Interviewer: The target is a relaxase/mobilization nuclease domain-containing protein from Oscillospiraceae: MAIVHFVNYKRSTQSRAAMRGVMLYVMQEMKTTWEAEPLVSGTNCQPQSVYDDFLNTKLLYHKDGGVMFYHMVQSFPKGAAIDPRAAHEAARRLAGYFEGCEVLVCTHVDREHIHSHCIINSVNFETGKKCIWRTSRFRRCAFATTKSVRNWGFPNSREMSKNVPVECPTRNTTRRTGVKAGSSS

The starting minibinder is: QSEYDFDELDDLENDLLDFFNRNPKILFGGGDDDDSEDLRRRLERLQKRFYKKFDKKMDKFFQ

Predicted starting complex, target first:
């Protein structure tokens, strides 16, 4: 069972500096390395250039203002029988829910609770549309994500062919999380 | 009416955001002067406070 929540940044002062700072914070090598394996991945982006990847997408579509990124955290119980690599794969699958978005995924193993940070670009790289996520609504996604993680077992395939249903019980879920998430393989 | 209260952790994450906004110098390379080293130590203290609260909150949430 895992808990998923979006960090509620109560200030609209997300700057380029703040975005880069959060990326460096979540990518810290001493937090993300497990048995010499870095648990750092990019969905539609590369961790080594993630700041530039996000910024270039924003500049391409002329949307370099307002909310710069969203920050989601998935956390597991203390002593949970989950391999850190499996926890990272679960987070990568969850990041795939954000179709067309660049997502940095970092799994932290330096605390008793394994947890993954997802940093999500606010501009969709395929459409150029700004995403609007209501963080208070996404607090309820924890139960749907927990169910998906338990059904996966320990994925070690580089081909992630199984679909992961993510259901978010909010009043506006049909606009943002509809058929697209269910059709991705 | 959330089952899980993240307000305290979110406040600490906002403190990190504010730190980066006020101190961009820490982000743009290895300054080796005394001011840059002081900023890194202040960031370390902020992160330690965050993870102390994080561990406590997660223990409670998963009780």
């Amino acid at each position: 069972m895992a808990i998923v929540h979006f960090v509620n940044y109560k200030r609209s002062t997300q700057s380029r500096a703040a975005m880069r700072g959060v990326m460096l914070y979540v990518m810290q090598e001493m937090k993300t390395t497990w048995e010499a394996e870095p648990l750092v991945s990019g969905t539609n982006c590369q961790p080594q250039s993630v700041y530039d990847d996000f910024l270039n997408t924003k500049l391409l579509y002329h949307k370099d203002g307002g909310v710069m990124f969203y920050h989601m955290v998935q956390s597991f119980p203390k002593g949970a029988a989950i391999d850190p690599r499996a926890a990272h794969e679960a987070a990568r699958r969850l990041a795939g829910y954000f179709e067309g978005c660049e997502v940095l995924v970092c799994t932290h193993v330096d605390r008793e609770h394994i947890h993954s940070h997802c940093i999500i670009n606010s501009v969709n790289f395929e459409t150029g549309k700004k995403c609007i996520w209501r963080t208070s609504r996404f607090r309820r996604c924890a139960f749907a994500t927990t169910k998906s993680v338990r059904n996966w077992g320990f994925p070690n395939s580089r081909e992630m062919s199984k679909n992961v249903p993510v259901e978010c019980p909010t009043r506006n879920t049909t606009r943002r999380t509809g058929v697209k998430a269910g059709s991705s393989s | 009416q959330s089952e899980y209260d993240f307000d305290e952790l979110d406040d600490l994450e906002n403190d990190l955001l504010d730190f980066f906004n006020r101190n961009p110098k820490i982000l743009f390379g290895g300054g080796d002067d005394d001011d840059s080293e002081d900023l890194r130590r202040r960031l370390e203290r902020l992160q330690k406070r965050f993870y102390k609260k994080f561990d406590k909150k997660m223990d409670k949430f998963f009780q």

Where do they meet?

Designer: The binder's first helix lies along target residues 5 to 25, its second touches Ala17 and Arg20, and its third reaches Arg111, His113 and Phe76. All structures and effects here are computed predictions, likely but unverified.

Interviewer: Does the Y4I, D10E, D18E, R22Y mutant retain less affinity than the start?

Designer: Yes, far less is predicted, with no reliable pose. Binder Asp10 bonds to target His5, Asn8 and Arg139. Longer glutamate may fit poorly, though no substitution is isolated.

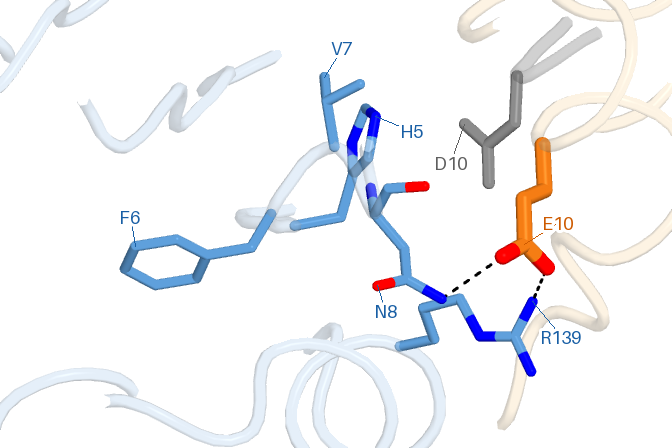
D10E beside target His5, Asn8 and Arg139, with the old side chain gray, the new orange and target residues blue. Throughout, dashed lines are the polar contacts of just the one model drawn; the discussion ignores those that don't recur across predictions.

Interviewer: Do L17V and F28E favour or disfavour binding?

Designer: They greatly favour predicted binding, and this mutant becomes the working design. Binder Val17 keeps target Tyr9 and Ala18, trading Val22 for Ser12, so a smaller hydrophobe may sit better. Position 28 only grazed target Arg20, and glutamate there may simply suit solvent.

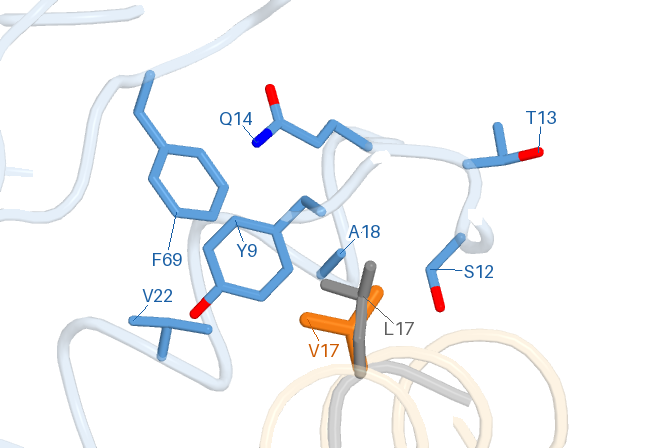
L17V among target Tyr9, Ser12, Ala18 and Val22.

Interviewer: Do F6D and D11N hurt binding?

Designer: Yes, severely: the model finds no dependable pose. Binder Phe6 covers target Ile3, His5 and Ala142, where a charge is probably unwelcome. Binder Asp11 offers a backbone bond to target Arg11.

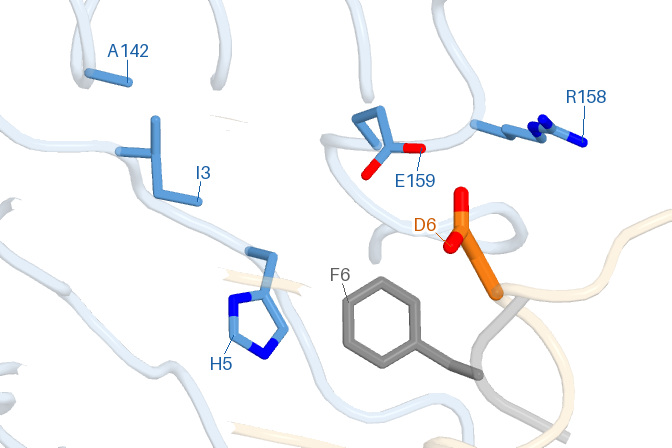
F6D near target Ile3, His5 and Ala142.

Interviewer: Do N21A, D59S, F61Y and F62W strengthen binding?

Designer: No, predicted binding gets much weaker. Binder Ala21 loses hydrogen bonds to target Thr13 and Ser15, and Ser59 gives up bonds to target Lys78 and His113. The new aromatics keep most packing, so I suspect the polar losses.

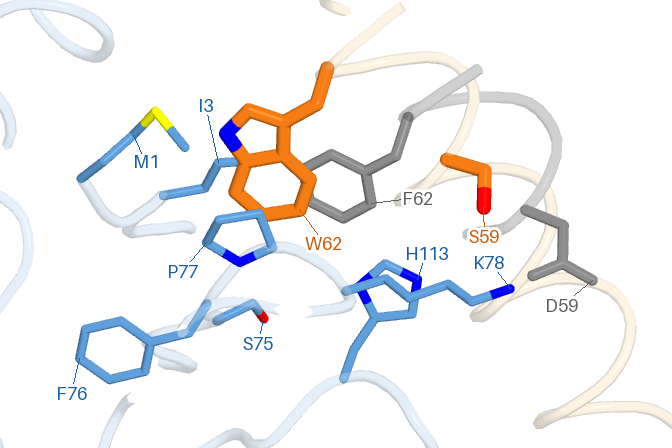
F62W and D59S near target Phe76, Pro77, Lys78 and His113.

Interviewer: Do E3N and D55A leave binding unchanged?

Designer: No, computed binding falls sharply and the pose becomes uncertain. Binder Glu3 has no steady partner, making Asp55's lost salt bridge to target Arg111 the likelier cause.

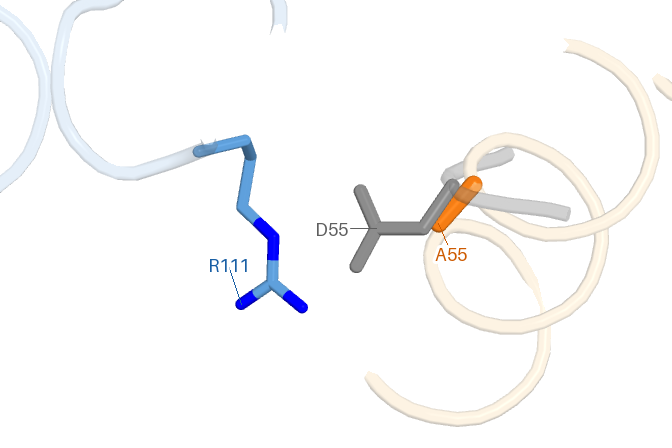
D55A, overlaid on the earlier pose, beside target Arg111.

Interviewer: What happens with F6T and N21F?

Designer: Predicted binding drops steeply, without a trustworthy pose. Threonine offers target Ile3 and His5 less surface, while phenylalanine cannot replace binder Asn21's hydrogen bonds. Either could matter.

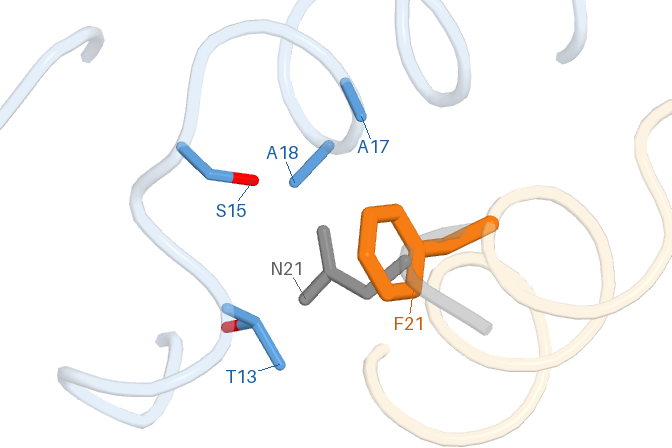
N21F beside target Thr13 and Ser15.

Interviewer: Does the N14A, D18N mutant retain less affinity?

Designer: Yes, much less is expected. Binder Asn14 hydrogen-bonds to the target backbone at Asn8, Arg11 and Ser12, whereas alanine only touches Tyr9. Binder Asn18 also loses aspartate's bonds to target Arg11 and Ser12. This stretch appears to need polar partners.

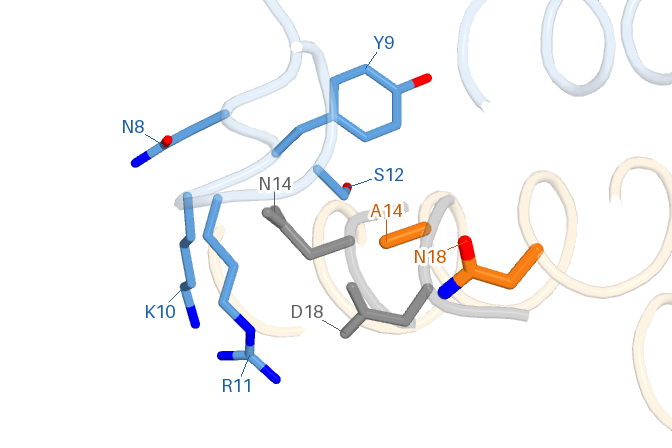
N14A and D18N along target Asn8 to Ser12.

Interviewer: Do D10M and L27F favour or disfavour binding?

Designer: They strongly disfavour predicted binding, leaving no credible pose. Methionine cannot reproduce binder Asp10's hydrogen bonds, and phenylalanine may crowd target Ala17 and Arg20, where binder Leu27 rests.

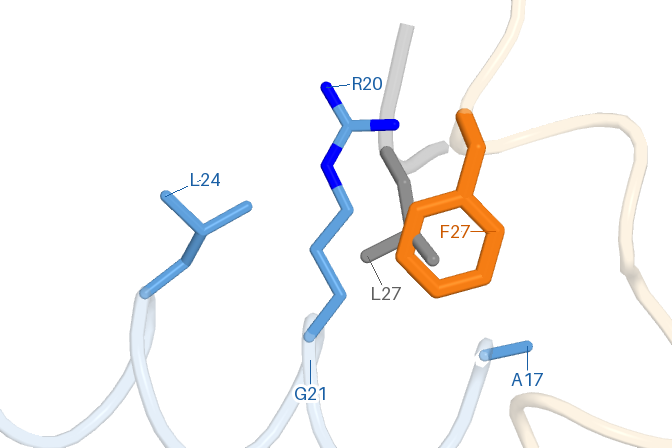
L27F, overlaid on the earlier pose, near target Ala17 and Arg20.

Interviewer: Do S2P, F6Y, Q47D and K48E hurt binding?

Designer: Yes, badly in the model, and the pose shifts. Binder Tyr6 loses target Ala142. Binder Asp47 gains salt bridges to target Lys31 and Arg111 but approaches the like-charged Asp110, while Glu48 just brushes target Arg111. No single cause stands out.

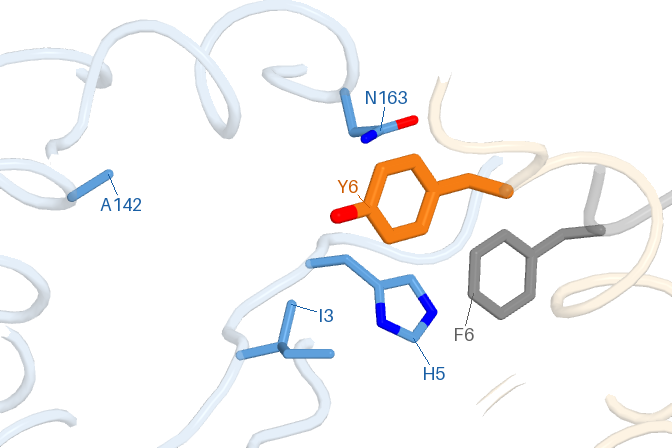
F6Y near target Ile3, His5 and Ala142.

Interviewer: Do E13F, V17A, K25A and Y51F strengthen binding?

Designer: No, it is predicted to weaken. Without its hydroxyl, binder residue 51 loses hydrogen bonds to target Tyr25, His108 and His115, and Ala17 lets go of target Ala18. These losses may outweigh binder Phe13's added packing on target His71 and His117.

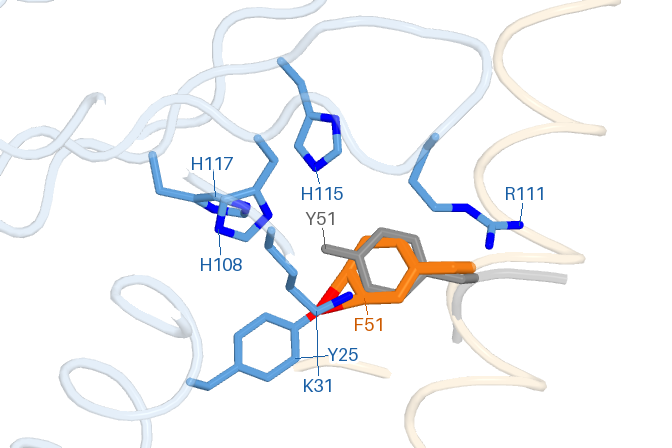
Y51F among target Tyr25, His108, Arg111 and His115.

Interviewer: Do Y4M and F6M leave binding unchanged?

Designer: No, modelled binding goes far down. Both binder rings touch target Ile3 and Ala142, whereas Met4 keeps only Ile3 and Met6 only His5. Thinner coverage of this patch may be responsible.

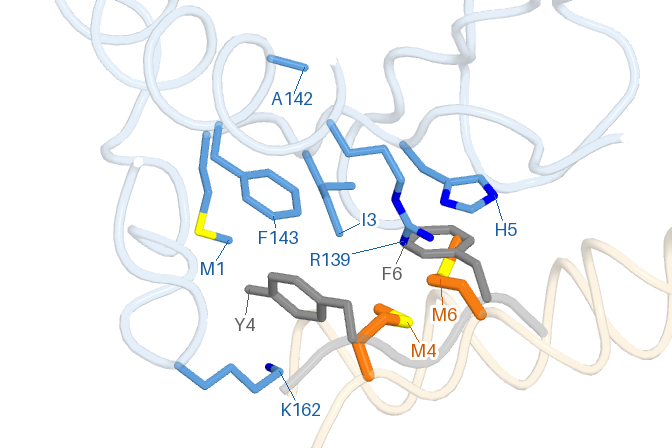
F6M and Y4M near target Ile3, His5 and Ala142.

Interviewer: What happens with F20Q and L27M?

Designer: Binding likely falls a long way, with no convincing pose. Binder Phe20 lies over target Gly21, whose lack of a side chain probably suits a flat ring better than polar glutamine. Methionine may also fit differently from binder Leu27.

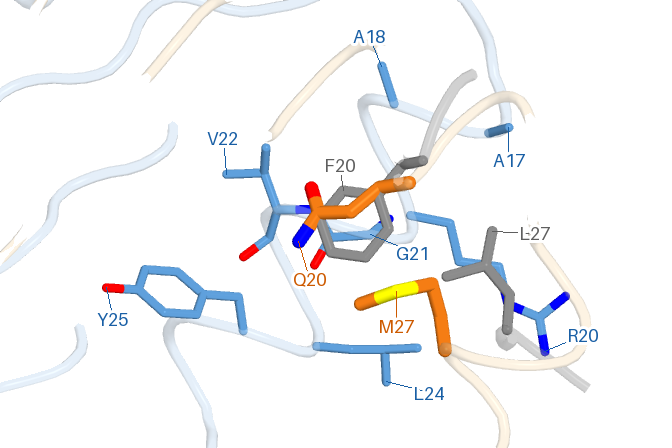
F20Q and L27M, overlaid on the earlier pose, near target Ala17, Arg20 and Gly21.

Interviewer: Does the F6M, L16N mutant retain less affinity?

Designer: No, about the same is predicted, so the working design stays. Binder Met6 again keeps only target His5, and Asn16 leaves target Tyr25. Methionine at 6 can evidently be tolerated, so the earlier drop may reflect Y4M or losing both rings together.

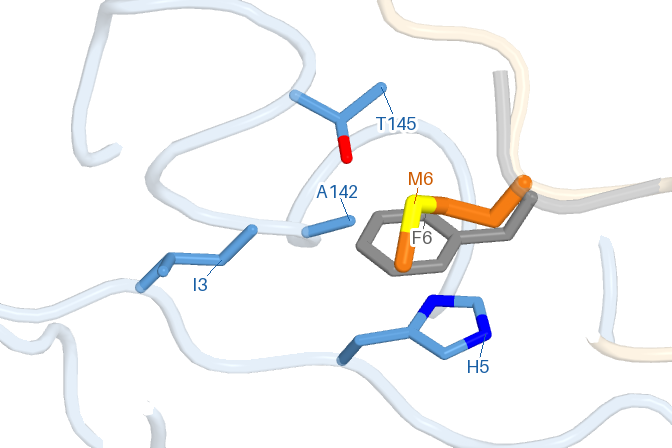
F6M near target Ile3 and His5.

Interviewer: Do D10N, D18Y, F20L and F50S favour or disfavour binding?

Designer: They heavily disfavour computed binding, and no pose is reliable. Binder positions 10 and 18 lose their charges, the latter paired with target Arg11, while 20 and 50 lose rings near target Gly21 and Tyr25. The effects cannot be separated.

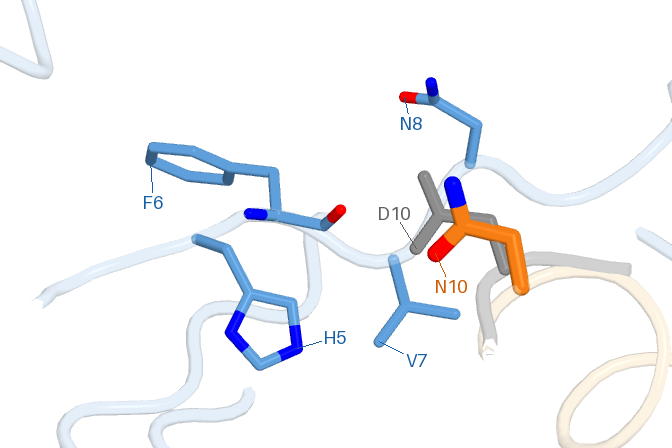
D10N beside target His5, Val7 and Asn8.

Interviewer: Do E13P and L27H hurt binding?

Designer: Yes, a large loss is predicted. Binder Pro13 still touches target Val7 and Tyr9, and His27 trades target Ala17 for Leu24. Contacts explain little here, but proline may distort the first helix.

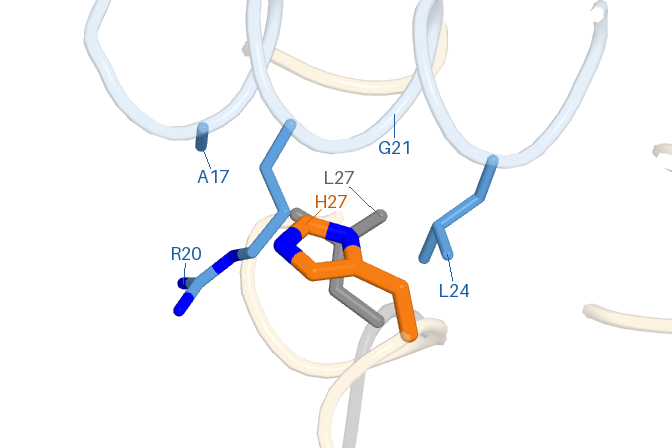
L27H near target Ala17, Arg20 and Leu24.

Interviewer: Do E13M and D18E strengthen binding?

Designer: Yes, predicted binding strengthens, making this the working design. Binder Met13 keeps target Val7 and Tyr9, nonpolar surfaces that plausibly prefer it to a charge. Binder Glu18 moves its salt bridge from target Arg11 to Lys10 and rests on Thr13. Either may help.

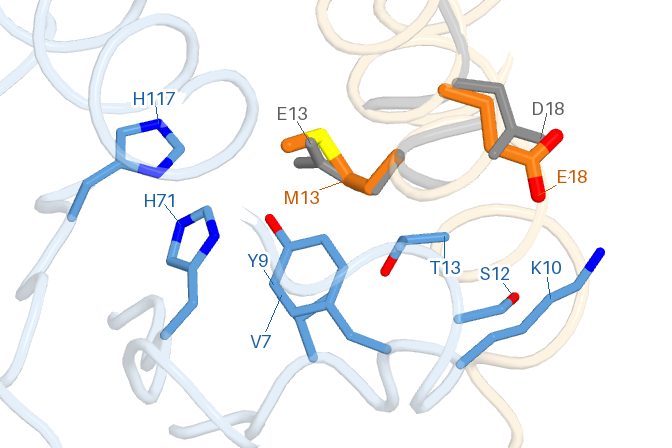
E13M and D18E near target Val7, Tyr9, Lys10 and Thr13.

Interviewer: Do S2P, Y4I, L16I and Q47D leave binding unchanged?

Designer: No, modelled binding goes up, and all four are kept. Binder Ile4 moves from target Phe143 to Ile3, Ile16 stays on target Tyr25, and Pro2 has no steady contact. Binder Asp47 adds bonds to target Tyr25 and Lys31. Three of these appeared in much weaker mutants, so accompanying substitutions seem to matter.

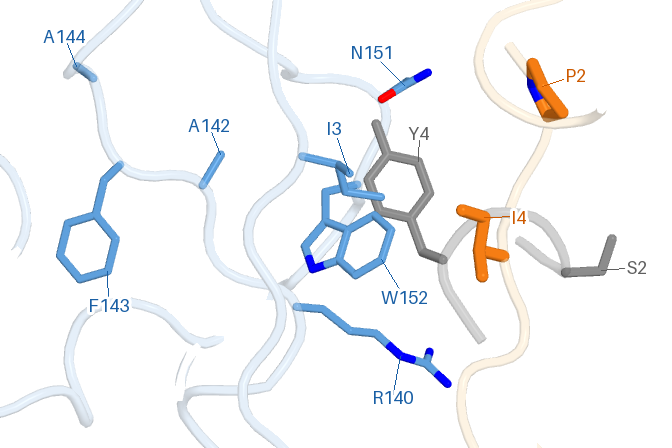
Y4I and S2P near target Ile3 and Phe143.

Interviewer: Which design is best overall?

Designer: That last mutant, predicted to bind far better than the start. It carries S2P, Y4I, E13M, L16I, L17V, D18E, F28E and Q47D: QPEIDFDELDDLMNDIVEFFNRNPKILEGGGDDDDSEDLRRRLERLDKRFYKKFDKKMDKFFQ

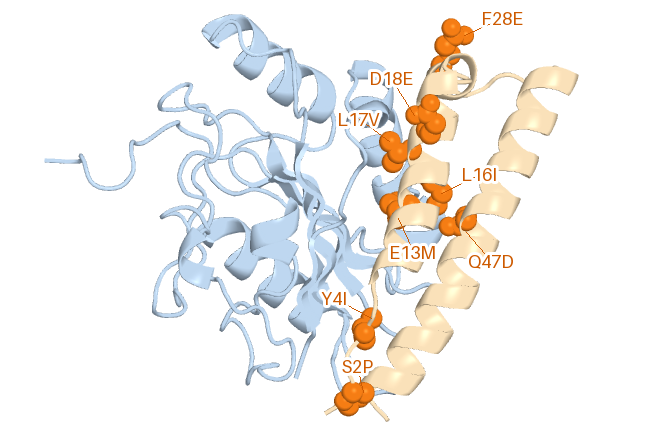
The final complex, with the target pale blue, the binder pale orange and changed side chains as orange spheres.

Interviewer: What does this target want from a binder?

Designer: The predictions favour hydrophobes at binder positions 4, 6, 61 and 62 around target Ile3, methionine at 13 and valine at 17 against target Tyr9, and Phe20 and Leu27 along the helix bearing target Gly21.

They also favour precise polar partners: binder Asp10, Asn14 and Asn21 for the target stretch from His5 to Ser15, and Tyr51's hydroxyl for target His108 and His115. Binder acids at 7, 47, 55 and 59 meet target Arg139, Lys31, Arg111 and Lys78, respectively.

They argue against removing those polar groups, putting a charge at binder position 6 or proline at 13, and replacing Phe20 or Leu27. Since substitutions always come in groups, each individual preference remains an inference.